The target is the haemophore haem-binding domain-containing protein from Mycobacterium.

Target sequence: MAAADVPADEPEPAPASQPNCTAADLAQVSSGVAAATSAYLFTHPDVNDYFTSLKGQPRSDMRDQLKQYMDANPQTHADLEGIRQPLTDFQNRCR

Starting binder sequence: SEEAERAFFQTIQKIIMAVMDGDDDLEEILDEAGEEFDPEVVDFLYFVAEAVENFFFNLPGSDPESVKKFFKNLAKKIDDMKEKRGMRKQ

All structures and binding changes here are computed predictions, and none has been observed in an experiment.

Problem: What does F9L+L26F+P60L do to the starting binder? F9, in helix 1, packs against target C21, T22, A23, L26 and F90. Binder L26 grazes target R59, and P60 rests on target N48.

Solution: The step is computed to be strongly unfavorable, with no reliable binding pose. Leucine may underfill the broad patch that F9 covers, but any of the mutations could be responsible.

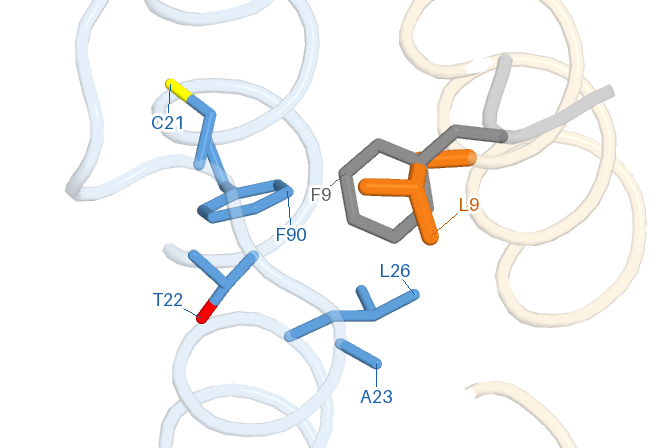
F9L is shown beside target C21, T22, A23, L26 and F90, with the old side chain gray, the new one orange and target residues blue. Throughout, dashed lines are the polar contacts of just the one model drawn; a bond that most other predictions lack is treated as absent in the text.

Problem: E53, in binder helix 3, forms a salt bridge with target R59. How does E53K fare?

Solution: The charge reversal is computed to be unfavorable, and the pose becomes uncertain. Lysine cannot pair with arginine and probably repels it. The starting design remains the current lead.

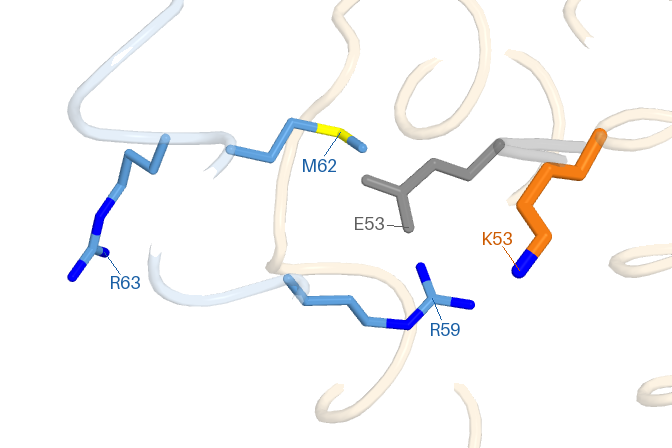
E53K is shown with target R59, M62 and R63.

Problem: E27, in binder helix 2, has no steady contact with the target. What comes of E27D?

Solution: This mutation is computed to be favorable and gives the new current lead. D27 packs against target R59 and forms a salt bridge with it, while the backbone of binder L59 gains a hydrogen bond to target S38. The shorter side chain probably holds its charge in a better position.

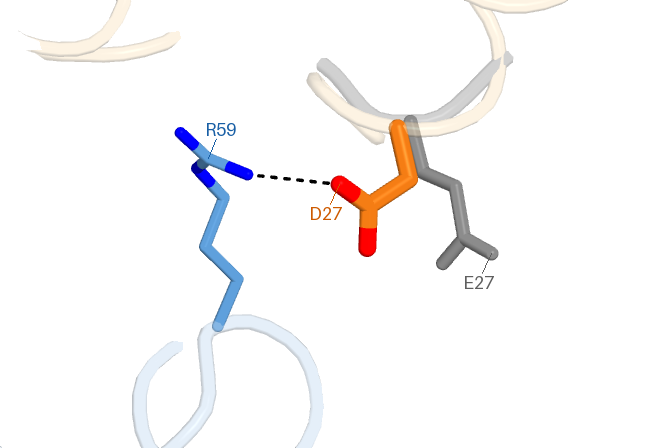
E27D is shown near target R59, with the old binder laid onto the new pose.

Problem: Binder L26 now packs against target R59. In helix 4, A75 rests on target A23 and D79 brushes it. What about L26P+A75M+D79G?

Solution: Together they are computed to be strongly unfavorable, leaving no dependable pose. Proline and glycine can destabilize helices, and methionine may crowd target A23, though these effects cannot be separated.

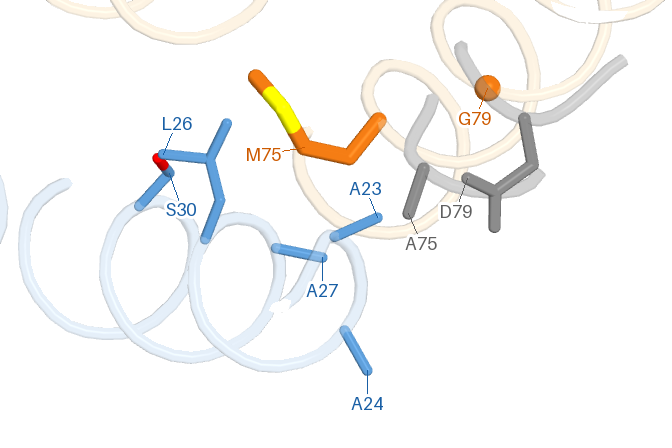
A75M and D79G are shown with target A23, A24, L26, A27 and S30.

Problem: What follows from G22A+K72G+I78K? Binder G22, in a loop, lightly touches target R63 and L66. In helix 4, K72 grazes target A27 and I78 packs against target A23.

Solution: The combination is computed to be highly unfavorable, and the binder cannot be placed with confidence. Putting a charge at a nonpolar contact through I78K is one plausible cause.

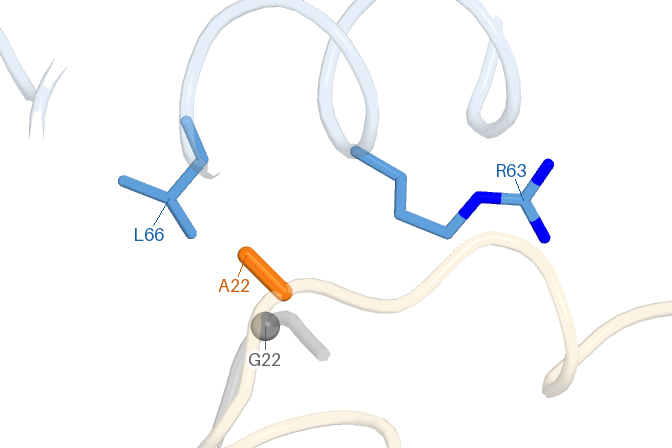
G22A is shown near target R63 and L66, with the variant laid onto the earlier pose.

Problem: Binder L59, in helix 3, lies against target A34, T37 and S38, while G22 and D79 make only glancing contacts. How does G22D+L59Y+D79F turn out?

Solution: It is computed to be strongly unfavorable, again without a reliable pose. Tyrosine may be too bulky against this target helix, although the other mutations could matter as much.

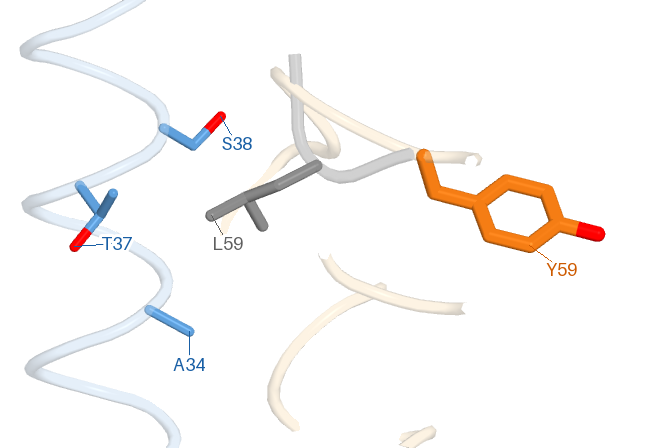
L59Y is shown near target A34, T37 and S38, with the variant laid onto the earlier pose.

Problem: Binder I78 touches only target A23. What is the effect of I78Q alone?

Solution: The mutation is computed to be strongly unfavorable, and no trustworthy pose emerges. As with the earlier lysine, a polar group probably suits the alanine's methyl poorly. Isoleucine may also support the binder's own fold.

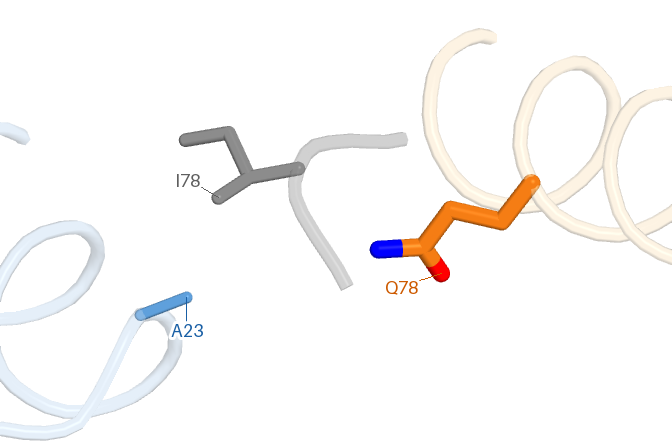
I78Q is shown near target A23, with the variant laid onto the earlier pose.

Problem: Binder F9 covers the patch around target L26 and F90. D21, in the loop, forms a salt bridge with target R84, and E53 forms one with target R59. What does F9Y+D21W+E53D do?

Solution: The set is computed to be very unfavorable. Y9 keeps only target A23, and W21 trades the salt bridge for packing on target V33, L80 and R84. D53 still pairs with target R59, but binder D27 no longer does. Lost packing and lost charge pairs may both contribute.

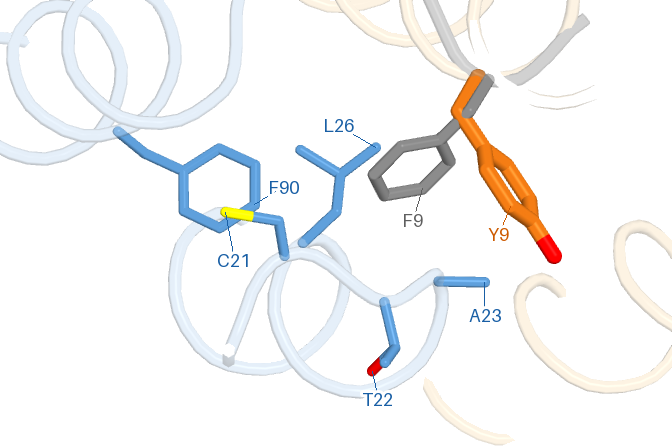
F9Y is shown with target C21, T22, A23, L26 and F90.

Problem: M20, in the binder loop, packs against target L87. What happens with M20F?

Solution: The change is computed to be favorable, and the current lead takes it on. F20 keeps target L87, adds V33 and A34, and hydrogen-bonds to R84 through its backbone. Binder M17, F55 and G61 also gain contacts. The ring probably fills this nonpolar space more fully.

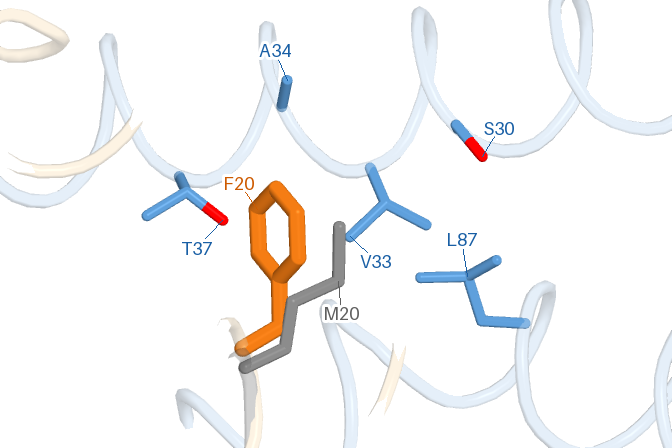
M20F is shown with target S30, V33, A34, T37 and L87.

Problem: Q10, in binder helix 1, packs against target R95 and hydrogen-bonds to its backbone. Does Q10E change anything?

Solution: It is computed to be about neutral and is not kept. E10 makes no steady contact, and binder F20 loses target L87. The glutamine's hold on the end of the target chain appears to contribute little.

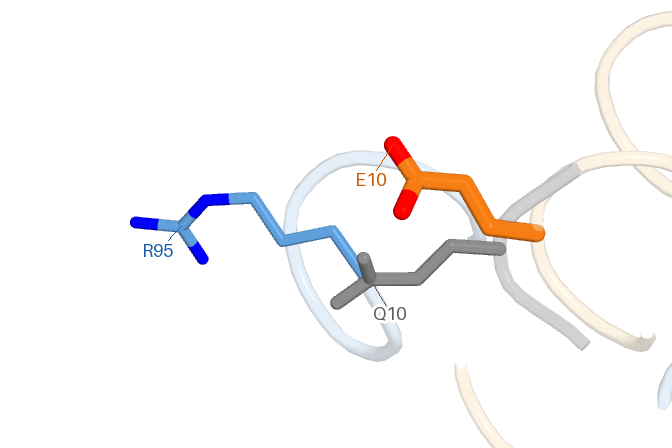
Q10E is shown near target R95.

Problem: How does D24Y+F57I+F71T fare? Binder D24, in the loop, brushes target R63. F57, in helix 3, packs against target K55 and M62, and F71, in helix 4, covers target A27, S30, S31 and A34.

Solution: This step is computed to be strongly unfavorable, with no credible pose. Removing both aromatic rings probably costs considerable packing, though no mutation is tested alone.

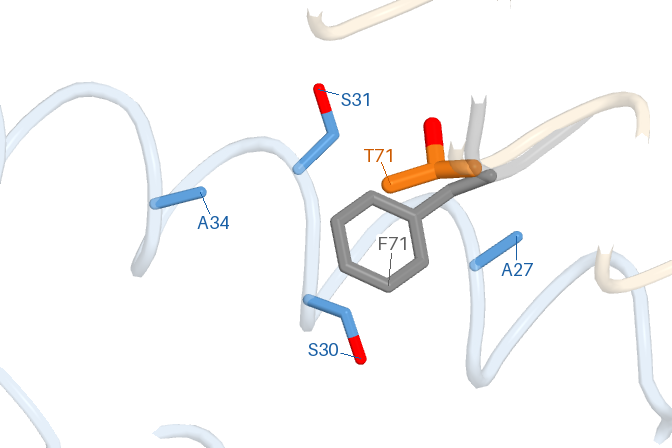
F71T is shown with target A27, S30, S31 and A34.

Problem: L30, in binder helix 2, only grazes target R59. What is the result of L30E?

Solution: It is computed to be highly unfavorable, and the pose is left in doubt. So faint a contact does not explain this. Leucine may be needed in the binder's core, where a charge would be costly.

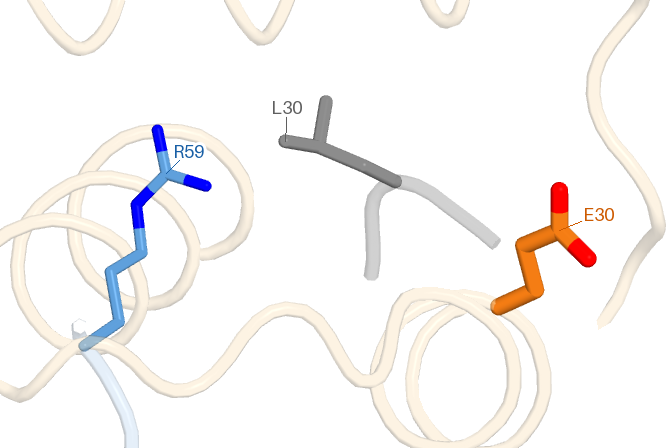
L30E is shown near target R59, with the variant laid onto the earlier pose.

Problem: M17, in binder helix 1, packs against target R84, L87 and T88. What about M17I?

Solution: The swap is computed to make little difference, so M17 stays. I17 touches target L87 and Q91. Target R63 exchanges binder D25 for D27 and E53 as salt-bridge partners, while binder D21 comes near the like-charged target E81. Gains and losses seem to cancel.

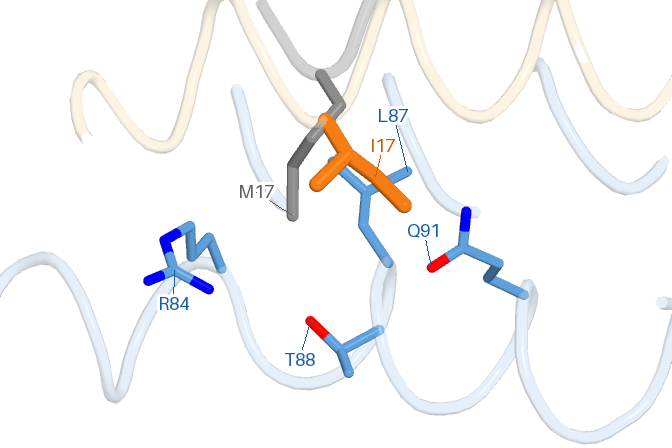
M17I is shown with target R84, L87, T88 and Q91.

Problem: Binder F9 still covers its patch, binder L26 and D27 both pack against target R59, and D27 also pairs with its charge. What does F9Y+L26E+D27E bring?

Solution: These mutations are computed to be strongly unfavorable. Y9 again keeps only target A23, which suggests that its hydroxyl fits poorly. E26 and E27 merely brush target R63, and binder D25 loses its salt bridge there. More acidic residues do not guarantee more pairing with arginine.

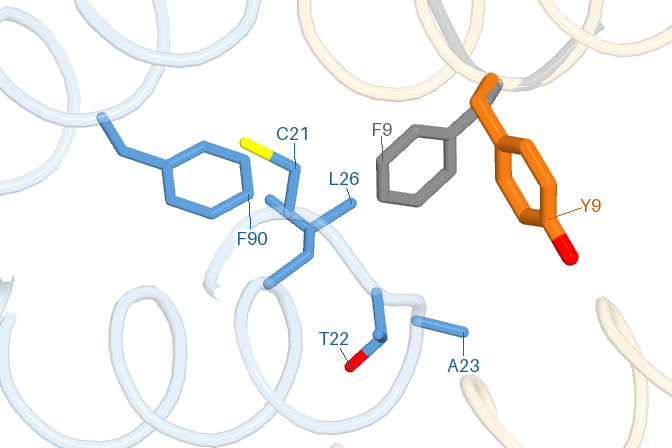
F9Y is shown beside target C21, T22, A23, L26 and F90.

Problem: Binder F56 packs against target F51, F57 against target K55 and M62, and V67, in helix 4, against target S31 and A34. How does F56H+F57Y+V67A compare?

Solution: It is computed to be unfavorable. H56 keeps target F51, Y57 touches target L54 and M62, and A67 loses target A34, as does binder F20. More polar rings and a smaller side chain probably weaken the nonpolar packing.

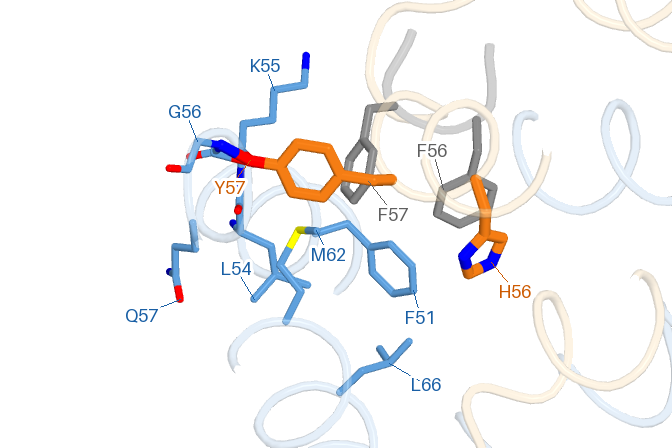
F57Y and F56H are shown with target F51, L54, K55, M62 and L66.

Problem: Binder D21 pairs with target R84, while V67 and F71 lie along the target helix from A27 to A34. What comes of D21N+V67I+F71W?

Solution: The trio is computed to be favorable and joins the current lead. N21 replaces the salt bridge with a hydrogen bond to target R84. I67 extends to target A35, and W71 covers target A27, S30 and S31 but not A34. Larger side chains may suit this surface of small residues, though the credit cannot be divided.

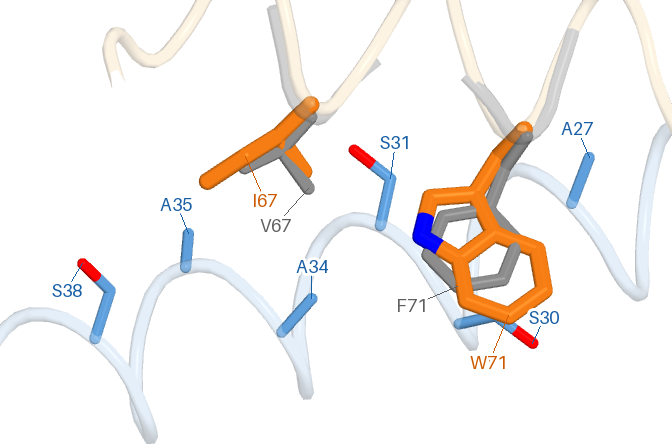
F71W and V67I are shown with target A27, S30, S31, A34, A35 and S38.

Problem: Binder E53 both packs against target R59 and pairs with its charge. What does E53M do?

Solution: This mutation is computed to be strongly unfavorable. M53 keeps the packing but has no salt bridge. Together with E53K, this suggests that the negative charge is what matters here.

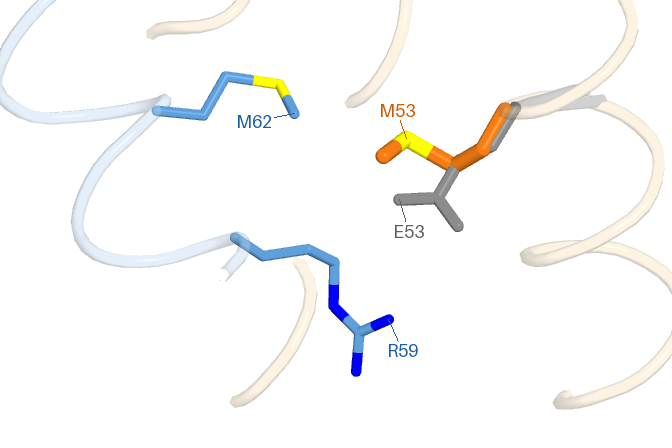
E53M is shown with target R59 and M62.

Problem: D23, in the binder loop, makes slight contact with target R63. How does D23Y turn out?

Solution: It is computed to be unfavorable. Y23 packs against target R59, M62, R63 and L66, while binder D25 stops packing on R63. The added contacts do not explain the result, but losing an acid near these arginines may outweigh them.

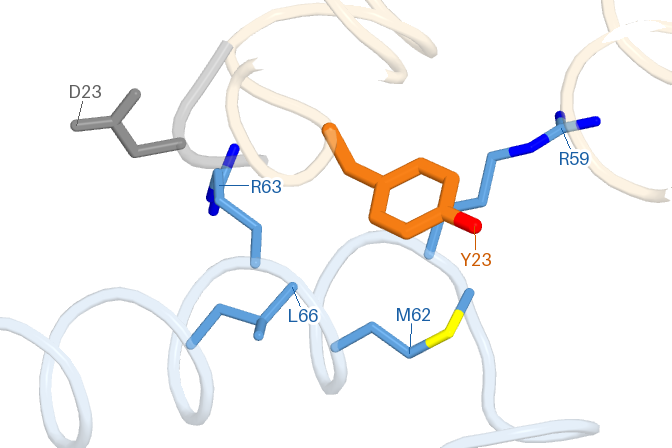
D23Y is shown with target R59, M62, R63 and L66, with the old binder laid onto the new pose.

Problem: Binder Q13, in helix 1, packs against target F90. In the loop, G22 grazes target R63 and L66, and D24 grazes target R63. What follows from Q13I+G22P+D24I?

Solution: The step is computed to be favorable and is carried forward. I13 touches target L26, F90 and Q91. P22 packs against target L66, K67 and M70, and the backbones of P22 and I24 hydrogen-bond to target R63. Binder F20 leaves target V33, A34 and L87 for F51. Better nonpolar packing and a stiffer loop may both help, but neither is isolated.

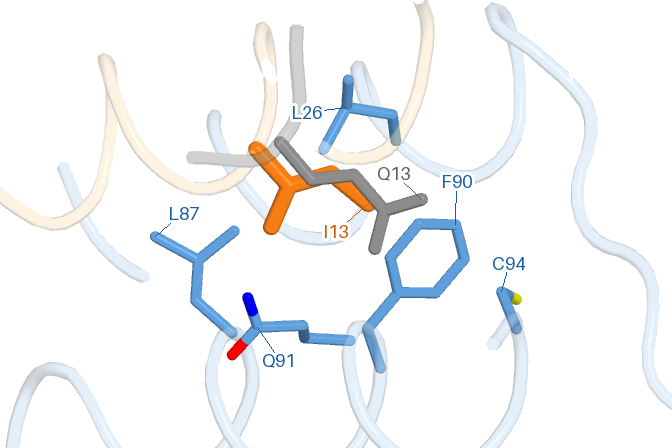
Q13I is shown with target L26, L87, F90, Q91 and C94.

The best design carries Q13I+M20F+D21N+G22P+D24I+E27D+V67I+F71W. It is predicted to bind far better than the start, with a confidently modelled interface.

Final binder sequence: SEEAERAFFQTIIKIIMAVFNPDIDLDEILDEAGEEFDPEVVDFLYFVAEAVENFFFNLPGSDPESIKKFWKNLAKKIDDMKEKRGMRKQ

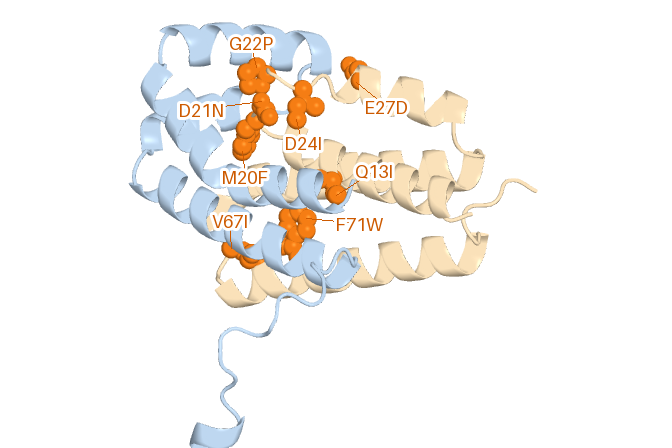
The final complex is shown with the target pale blue, the binder pale orange and the side chains that differ from the start as orange spheres.

The predictions favor broad nonpolar contact with this target. Binder F9, I13, I16 and M17 cover the region around target L26, L87 and F90, and position 20 favors phenylalanine over methionine. Binder F55, F56, L59, I67 and W71 lie along the target helix from A27 to S38, while F57 meets target F51 and M62, and I78 meets target A23. The support for I13, I67 and W71 comes only from combined steps.

Around the target's arginines, the predictions favor well-placed polar partners. Target R59 takes the acids at binder 27 and 53, with aspartate preferred at 27. Target R63 takes binder D25 and the loop backbone at P22 and I24, and target R84 is compatible with a neutral N21.

The predictions argue against removing the negative charge at binder 53, putting glutamate at 30, a polar residue at 78 or tyrosine at 23. Less directly, they also discourage replacing F9 or giving up the aromatic rings at 57 and 71.